# Shaping a minibinder against a ferredoxin subunit

The surface covered by this minibinder combined a short strand, several loops with exposed side chains and backbone groups, and part of a serine- and glycine-rich tail. It belonged to the ferredoxin subunit of a non-heme iron oxygenase from Nitrospirota. All structures, and every rise or fall in binding, were computed and were not checked by experiment.

Target sequence: MEKQFRSVAQLSDLPPGTCLSIELPEAGIALFNVKGEVFALDNTCPHAGGPLGEGCLTGDLVACPWHGWKFNVRTGACLKNPSPSWQVTRYETRVVNGEVQVLLPISQSSSTTKSLGNEGVGAAHETA

Starting binder, 63 residues: GYERIRVYDRDGSYYYREFRASDLNLRRFREDRYLVKDIDGVYYRLIRDYYGEYFLRRVRLLQ

Structure prediction before any mutation:
């Protein structure tokens, strides 16, 4: 699979101990800064789909904001269920000239976005 | 026909949205994690949860 580094954030926007969600057309990325080292995981918690980059980082563990499942940001491993099937995809990162870069597959431009039309019945709207 | 799909905001609150089945084509060879855009220009990530249920999560694209 062909991959390239892409700049996705300024390091200054990711202080030590913090998380950040980055949504690209081809992928959602969660970034984490652990004592000056930057790590990247897929932004979707495998439990129920919560955005990991909006979670709470404590040491090497991010807690998903929806149900608090914890993942090791260095490896993507799920603390509650360490089986490889619960592992979150990890991406390679680097910092170049103050920019956080993530190694991602080369994007496919036109086939990855689908449209949700407005010709149907209007959206049902409830807050849980 | 029309079907319902759950749509989540970032905080985990959700609502239901109706869609034509042809817009998402969920019964054909499944894909997830792809982007969905509505008429108002709002983006969502299509996600398949651990139970196999599909939903949308509202996202704001970089750029």
């Amino acid at each position: 699979m062909e991959k390239q580094f892409r700049s996705v954030a300024q390091l200054s926007d990711l202080p030590p101990g913090t998380c950040l969600s980055i949504e690209l057309p081809e992928a959602g990325i969660a970034l984490f800064n652990v004592k000056g080292e930057v790590f990247a995981l897929d932004n979707t918690c495998p439990h129920a789909g919560g955005p990991l980059g909006e979670g709470c980082l404590t040491g090497d563990l991010v807690a998903c904001p929806w149900h608090g499942w914890k993942f090791n940001v260095r490896t993507g491993a799920c603390l509650k269920n360490p089986s490889p099937s619960w592992q979150v995809t990890r991406y390679e990162t680097r910092v170049v000239n103050g920019e956080v870069q993530v190694l991602l597959p080369i994007s496919q431009s036109s086939s990855t976005t689908k449209s949700l039309g407005n010709e149907g019945v209007g959206a049902a709207h409830e807050t849980a | 026909g029309y079907e319902r799909i759950r749509v989540y905001d970032r905080d985990g609150s959700y609502y239901y949205r109706e869609f034509r089945a042809s817009d998402l084509n969920l019964r054909r060879f499944r894909e997830d994690r792809y982007l969905v855009k509505d008429i108002d220009g709002v983006y969502y990530r299509l996600i398949r949860d651990y139970y196999g249920e599909y939903f949308l999560r509202r996202v704001r694209l970089l750029q």

Each round introduced one or more mutations into the current lead, the best design up to that point.

## The tail-facing strands and the binder's loops

Round 1 changed binder Leu56 to Glu, and predicted affinity fell sharply. The leucine, in strand 6, had only grazed target Leu116, and the variant could not be placed reliably on the target. So light a contact did not explain the loss, though a new charge may have disturbed the binder's own packing.

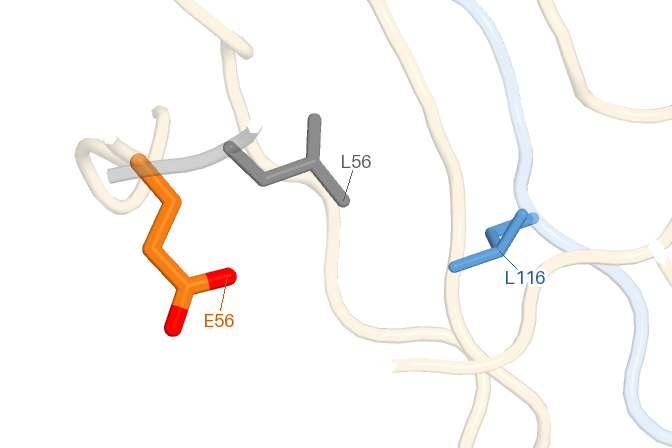
Leu56 to Glu near target Leu116, overlaid on the earlier pose, with the old side chain gray, the new one orange and the target blue. Only one of the repeated predictions is pictured each time, with dashes for its possible hydrogen bonds; a bond that most other predictions lack is treated as absent in the text.

Round 2 combined Arg10 to Pro, Tyr15 to Phe, Arg60 to Phe and Leu62 to Asn, and scored far below the current lead. Binder Arg10 had formed a salt bridge with target Glu54, while Leu62 had nestled against target Val8, Ile22 and Leu24. Polar asparagine probably suited that hydrophobic patch poorly, but no dependable pose emerged and no single mutation could be blamed.

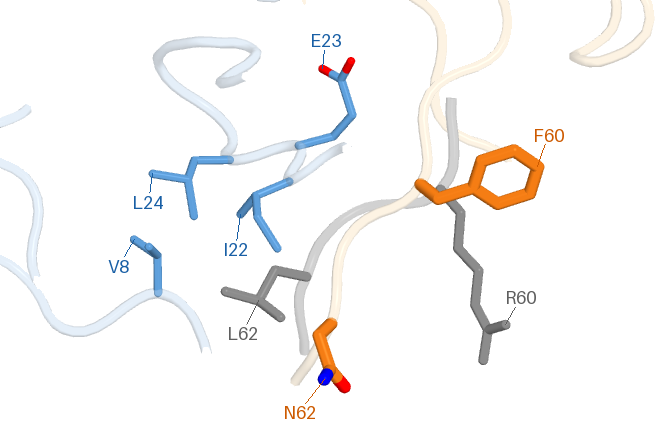
Leu62 to Asn and Arg60 to Phe, overlaid beside target Val8, Ile22, Glu23 and Leu24.

In round 3, Lys37 to Arg left predicted affinity about level and was not kept. Both residues, in strand 4, made backbone hydrogen bonds with target Lys114 and Leu116, which a similar side chain could readily preserve. Nearby, binder Arg17 took over from Arg20 in a salt bridge with target Glu119.

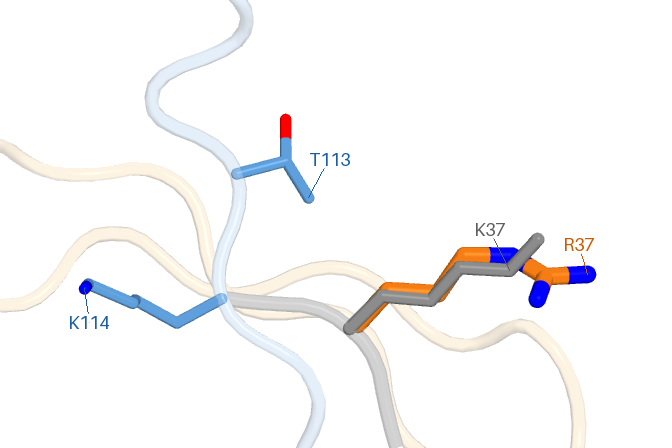
Lys37 to Arg beside target Thr113 and Lys114.

Arg60 to Ser, in round 4, was predicted to weaken binding greatly. This loop arginine had only brushed target Glu23, yet the variant had no trustworthy pose. The contacts offered no explanation.

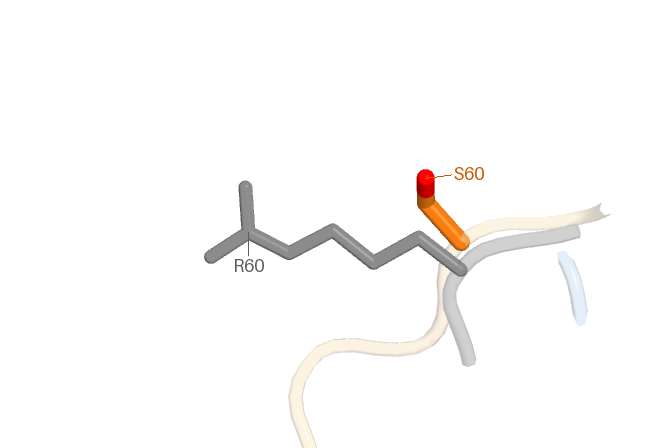
Arg60 to Ser on the earlier pose, with no target residue near enough to draw.

Round 5 tried Lys37 to Tyr, and predicted affinity was much lower. The binder's placement became uncertain, so the backbone bonds to the target's tail could not be assessed. Since arginine had been tolerated, the position seemed to prefer a flexible, positive side chain to an aromatic ring.

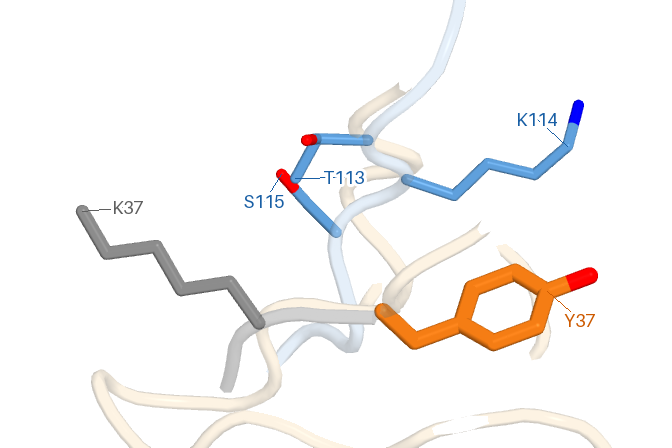
Lys37 to Tyr, overlaid beside target Thr113, Lys114 and Ser115.

With Leu35 to Asn in round 6, predicted affinity fell steeply. The strand 4 leucine had rested on target Pro25 and Thr113 and shared a backbone hydrogen bond with Lys114. Asparagine held no lasting contact, and the binder shifted. A nonpolar side chain probably helped seat this strand between the target's loop and tail.

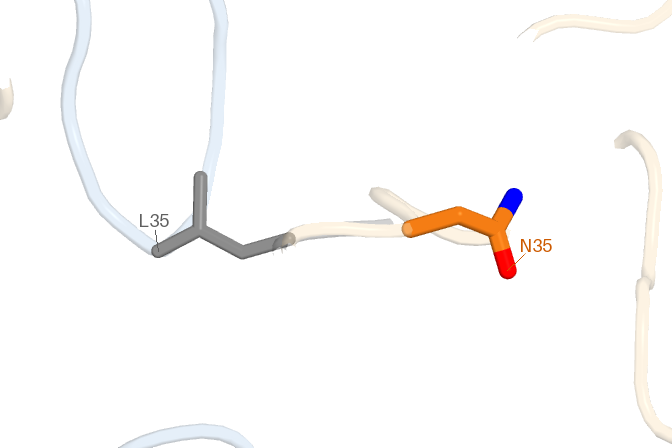
Leu35 to Asn, with the old binder laid onto the new pose and no target residue drawn.

## Around target Trp66, Glu23 and Glu119

Round 7 changed Phe55 to Ile, and predicted affinity rose. The strand 6 ring had lain against target Ala48, Gly49 and Trp66, whereas isoleucine only skimmed Ala48 and Trp66. Binder Ile47 now reached target Gly49, and Asp49 reached target Ala48, while several tail contacts changed. The smaller side chain may have let its neighbors settle closer. This variant became the current lead.

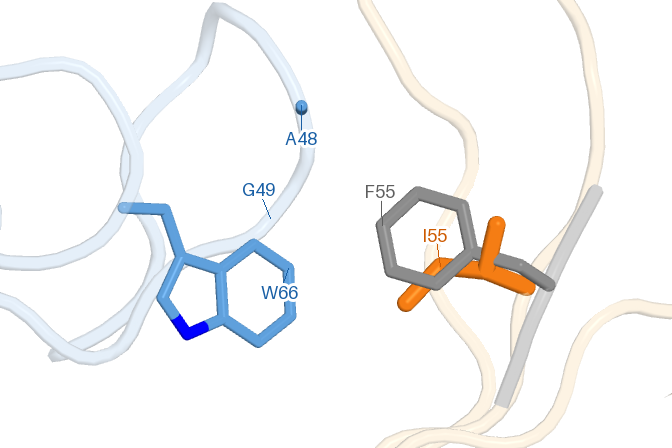
Phe55 to Ile beside target Ala48, Gly49 and Trp66.

Round 8 brought Arg17 to Gln, Phe19 to Leu, Ile47 to Ser and Arg57 to Met, together scoring far below the current lead. Methionine kept the packing against target Pro51 and Trp66 but lost arginine's salt bridge to Glu23 and hydrogen bonds to Thr44 and Gly49. Binder Ser47 scarcely reached the loop that isoleucine had covered, and Gln17 lost contact with target Glu119. Any of these losses could have contributed.

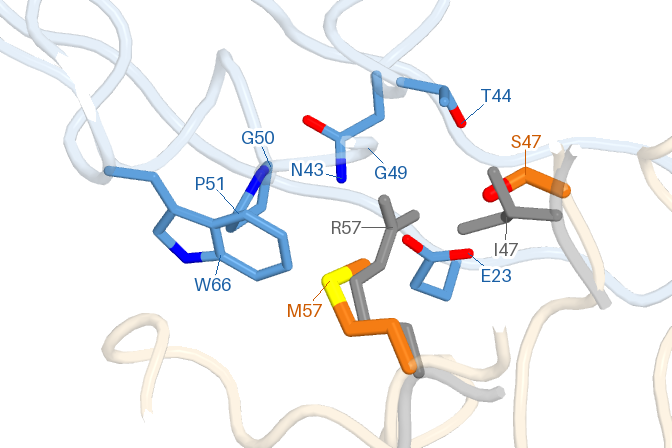
Arg57 to Met and Ile47 to Ser among target Glu23, Thr44, Gly49, Pro51 and Trp66.

In round 9, Arg17 to Gly gave a far lower predicted affinity. The strand 2 arginine had leaned on target Glu119, and the variant found no convincing pose. Glycine removed that side chain and, being poorly suited to strands, may also have loosened the binder's sheet.

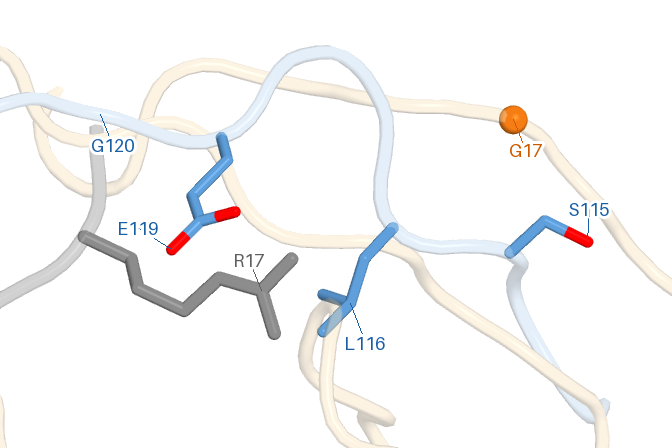
Arg17 to Gly, overlaid near target Ser115, Leu116, Glu119 and Gly120.

Glu18 to Asp, in round 10, scored about even with the current lead and was set aside. The strand 2 glutamate had lightly touched target Glu119, Gly120 and Val121, and aspartate still grazed the first two. Shortening a peripheral side chain while keeping its charge apparently mattered little.

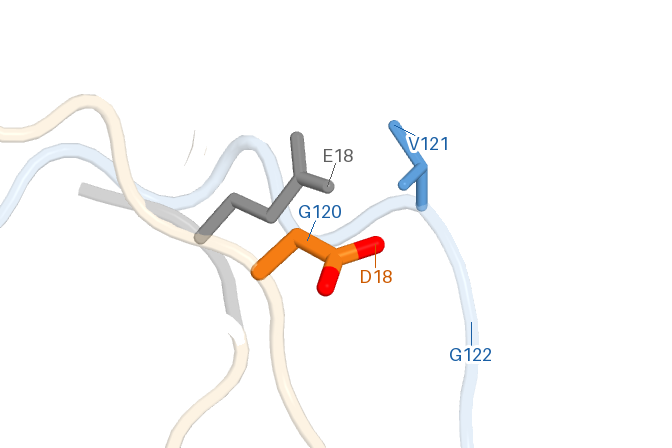
Glu18 to Asp near target Gly120, Val121 and Gly122.

Round 11 made Arg45 to Glu, which was predicted to weaken binding. From strand 5, arginine had paired with target Glu23 and hydrogen-bonded to the backbone of Leu24, Pro25 and Ala27. Glutamate lost those bonds and put a negative charge beside another. Binder Arg33 picked up interactions with target Glu23 and Leu24, perhaps cushioning the loss.

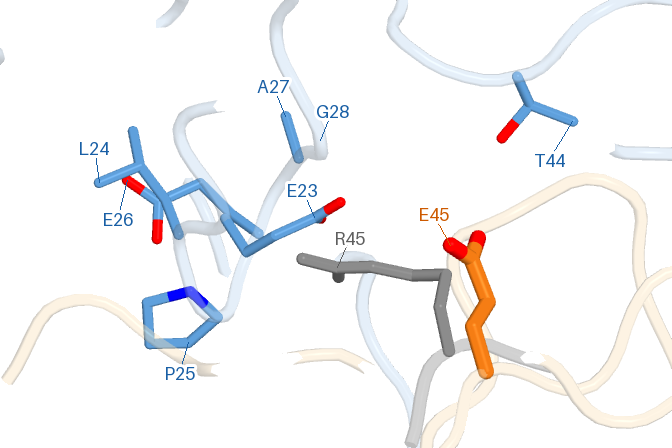
Arg45 to Glu beside target Glu23 through Gly28 and Thr44.

Round 12 joined Arg17 to Leu, Tyr34 to Phe, Leu35 to Tyr and Leu62 to Phe, and predicted affinity fell a long way. The binder moved: position 35 left target Pro25 for Ala48 and Ala124, and Phe62 made none of leucine's contacts around target Ile22. The larger rings may have fitted poorly, although their effects were not isolated.

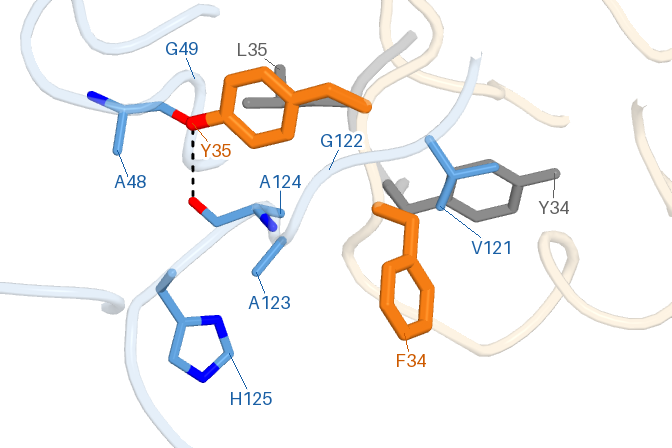
Leu35 to Tyr and Tyr34 to Phe, overlaid on the new pose near target Ala48, Ala123 and Ala124.

Arg57 to Ala, in round 13, scored far below the current lead and yielded no reliable pose. The strand 6 arginine had linked target Glu23, Thr44 and Gly49 while lying against Pro51 and Trp66. Alanine offered neither the reach nor the charged tip. Unlike round 8, this single mutation pointed directly to the arginine's importance.

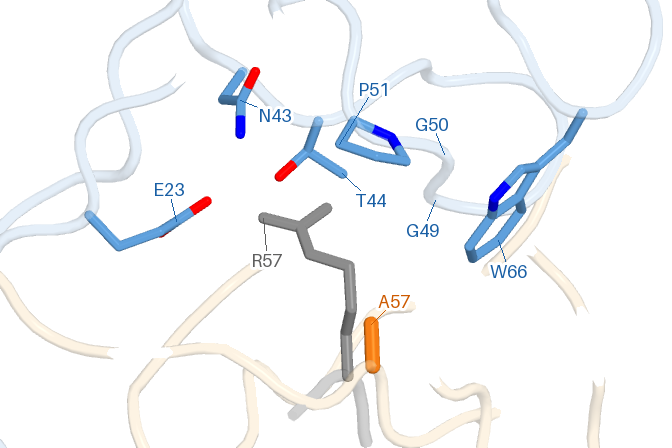
Arg57 to Ala among target Glu23, Thr44, Gly49, Pro51 and Trp66.

Round 14 tested Arg10 to Pro, and predicted affinity was higher. In the current lead, this loop arginine no longer held any steady contact. Proline restored the starting design's backbone hydrogen bond to target Trp66, possibly by stiffening the loop, and binder Leu24 and Ile39 regained contact with the tail. The mutation was carried forward, although the combination containing it in round 2 had fared badly.

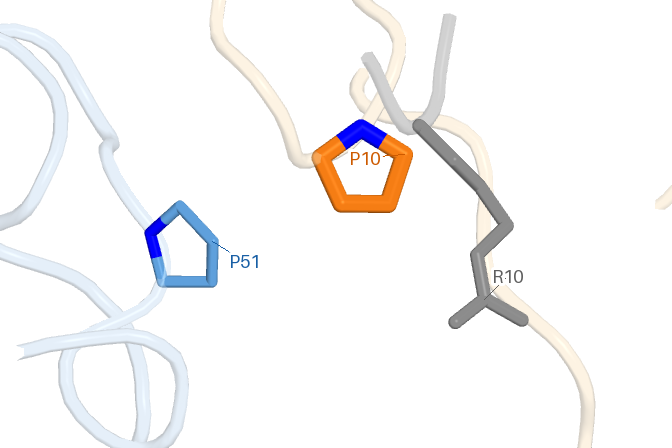
Arg10 to Pro near target Pro51.

## Between the target's tail and its Pro25 loop

Round 15 combined Glu3 to Ile, Glu18 to Asp, Asn25 to Glu and Ile39 to Pro, a set predicted to strengthen binding. In strand 1, Ile3 met target Leu116, a hydrophobic pairing where glutamate had made no stable contact. The other three new residues had no steady target partner. The pose shifted, giving binder Arg28 a backbone bond with target Ser110 and bringing Phe29 against target Pro25 and Glu26, while Leu35 lost its backbone bond to the tail. All four mutations entered the current lead, with no way to divide the credit.

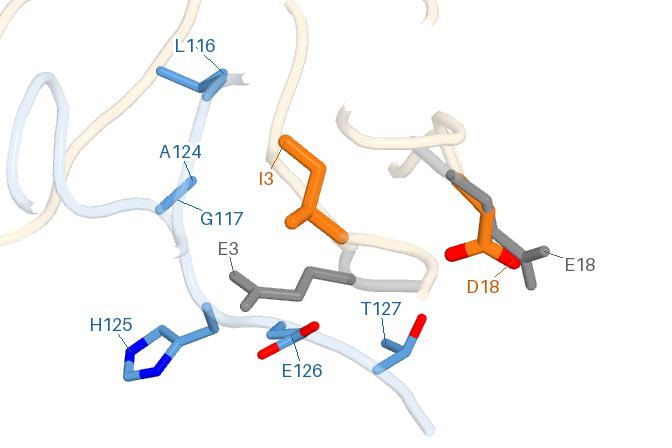
Glu3 to Ile and Glu18 to Asp, overlaid on the new pose with target Leu116, Gly117 and Ala124 through Thr127.

In round 16, Phe29 to Tyr made little difference to predicted affinity. As the binder shifted, this strand 3 ring stayed on target Glu26 but exchanged Pro25 and Ser109 for Ala27. Binder Arg30 gained a salt bridge with target Asp42, while Arg28 lost its backbone bond. Gains and losses seemed to cancel, and phenylalanine stayed.

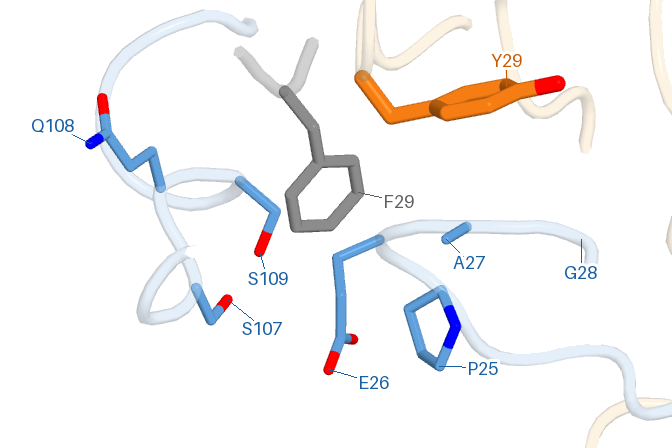
Phe29 to Tyr near target Pro25, Glu26, Ala27 and Ser109.

Round 17 changed Arg45 to His, and predicted affinity fell heavily. Histidine only brushed target Glu23, Leu24 and Gly28, losing the salt bridge and the hydrogen bonds to the target's backbone. Shorter and mostly neutral, it suggested that avoiding round 11's repulsion was not enough: the site appeared to favor arginine's length and positive, hydrogen-donating tip.

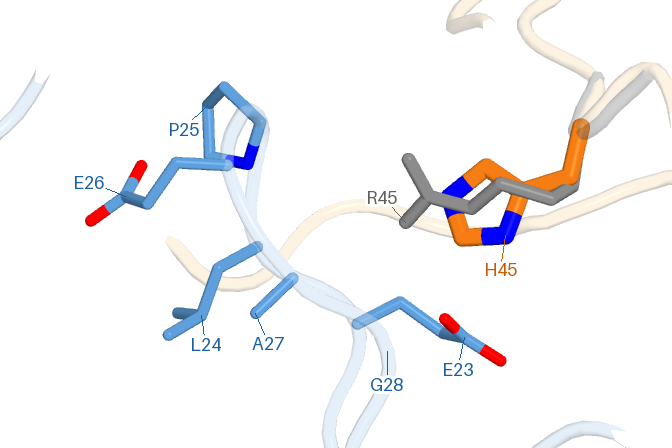
Arg45 to His beside target Glu23 through Gly28.

Round 18 introduced Ala21 to Gln, Arg27 to Ala, Leu35 to Lys and Tyr54 to Phe, and scored far below the current lead. In a shifted pose, binder position 27 lost its hydrogen bond to target Ser109, and position 54 left target Gly122. Lys35 still lay against target Pro25, but binder Ile3 came away from the tail. The damage could not be assigned to one mutation.

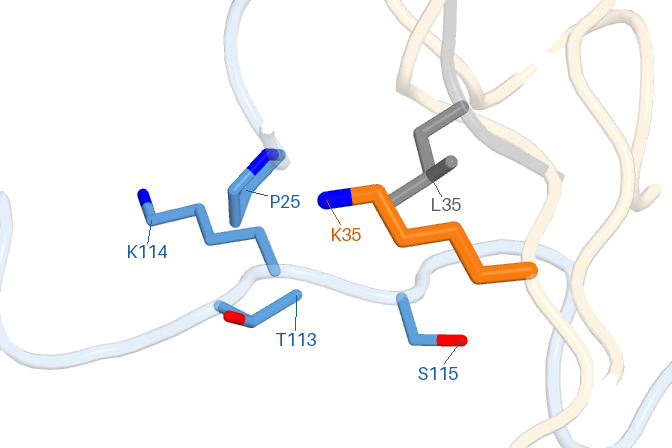
Leu35 to Lys, overlaid on the new pose near target Pro25, Thr113, Lys114 and Ser115.

## The interface as a whole

The best design came from round 15, with a confidently modelled interface and a predicted affinity far above the start. It carried Glu3 to Ile, Arg10 to Pro, Glu18 to Asp, Asn25 to Glu, Ile39 to Pro and Phe55 to Ile.

Final binder: GYIRIRVYDPDGSYYYRDFRASDLELRRFREDRYLVKDPDGVYYRLIRDYYGEYILRRVRLLQ

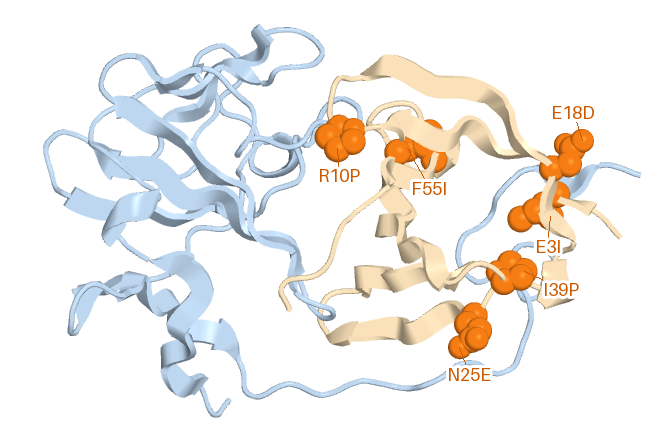
The final complex, with the target pale blue, the binder pale orange and side chains that differ from the start as orange spheres.

The predictions favored arginines at binder positions 45 and 57, both pairing with target Glu23 and hydrogen-bonding to nearby loops. Around them, they favored nonpolar packing by Leu35 on target Pro25 and, on the weaker evidence of combined mutations, by Ile47 on target Thr44 and Gly49, Leu62 on the patch around target Ile22, and Ile3 on target Leu116. Near target Trp66, they preferred isoleucine to phenylalanine at position 55 and proline to arginine at position 10.

The predictions argued against shortening either key arginine or removing its charge, and against asparagine at position 35, tyrosine at 37 or glycine at 17. They also favored keeping Leu56 and Arg60, whose faint contacts with the target did not make them safe to replace.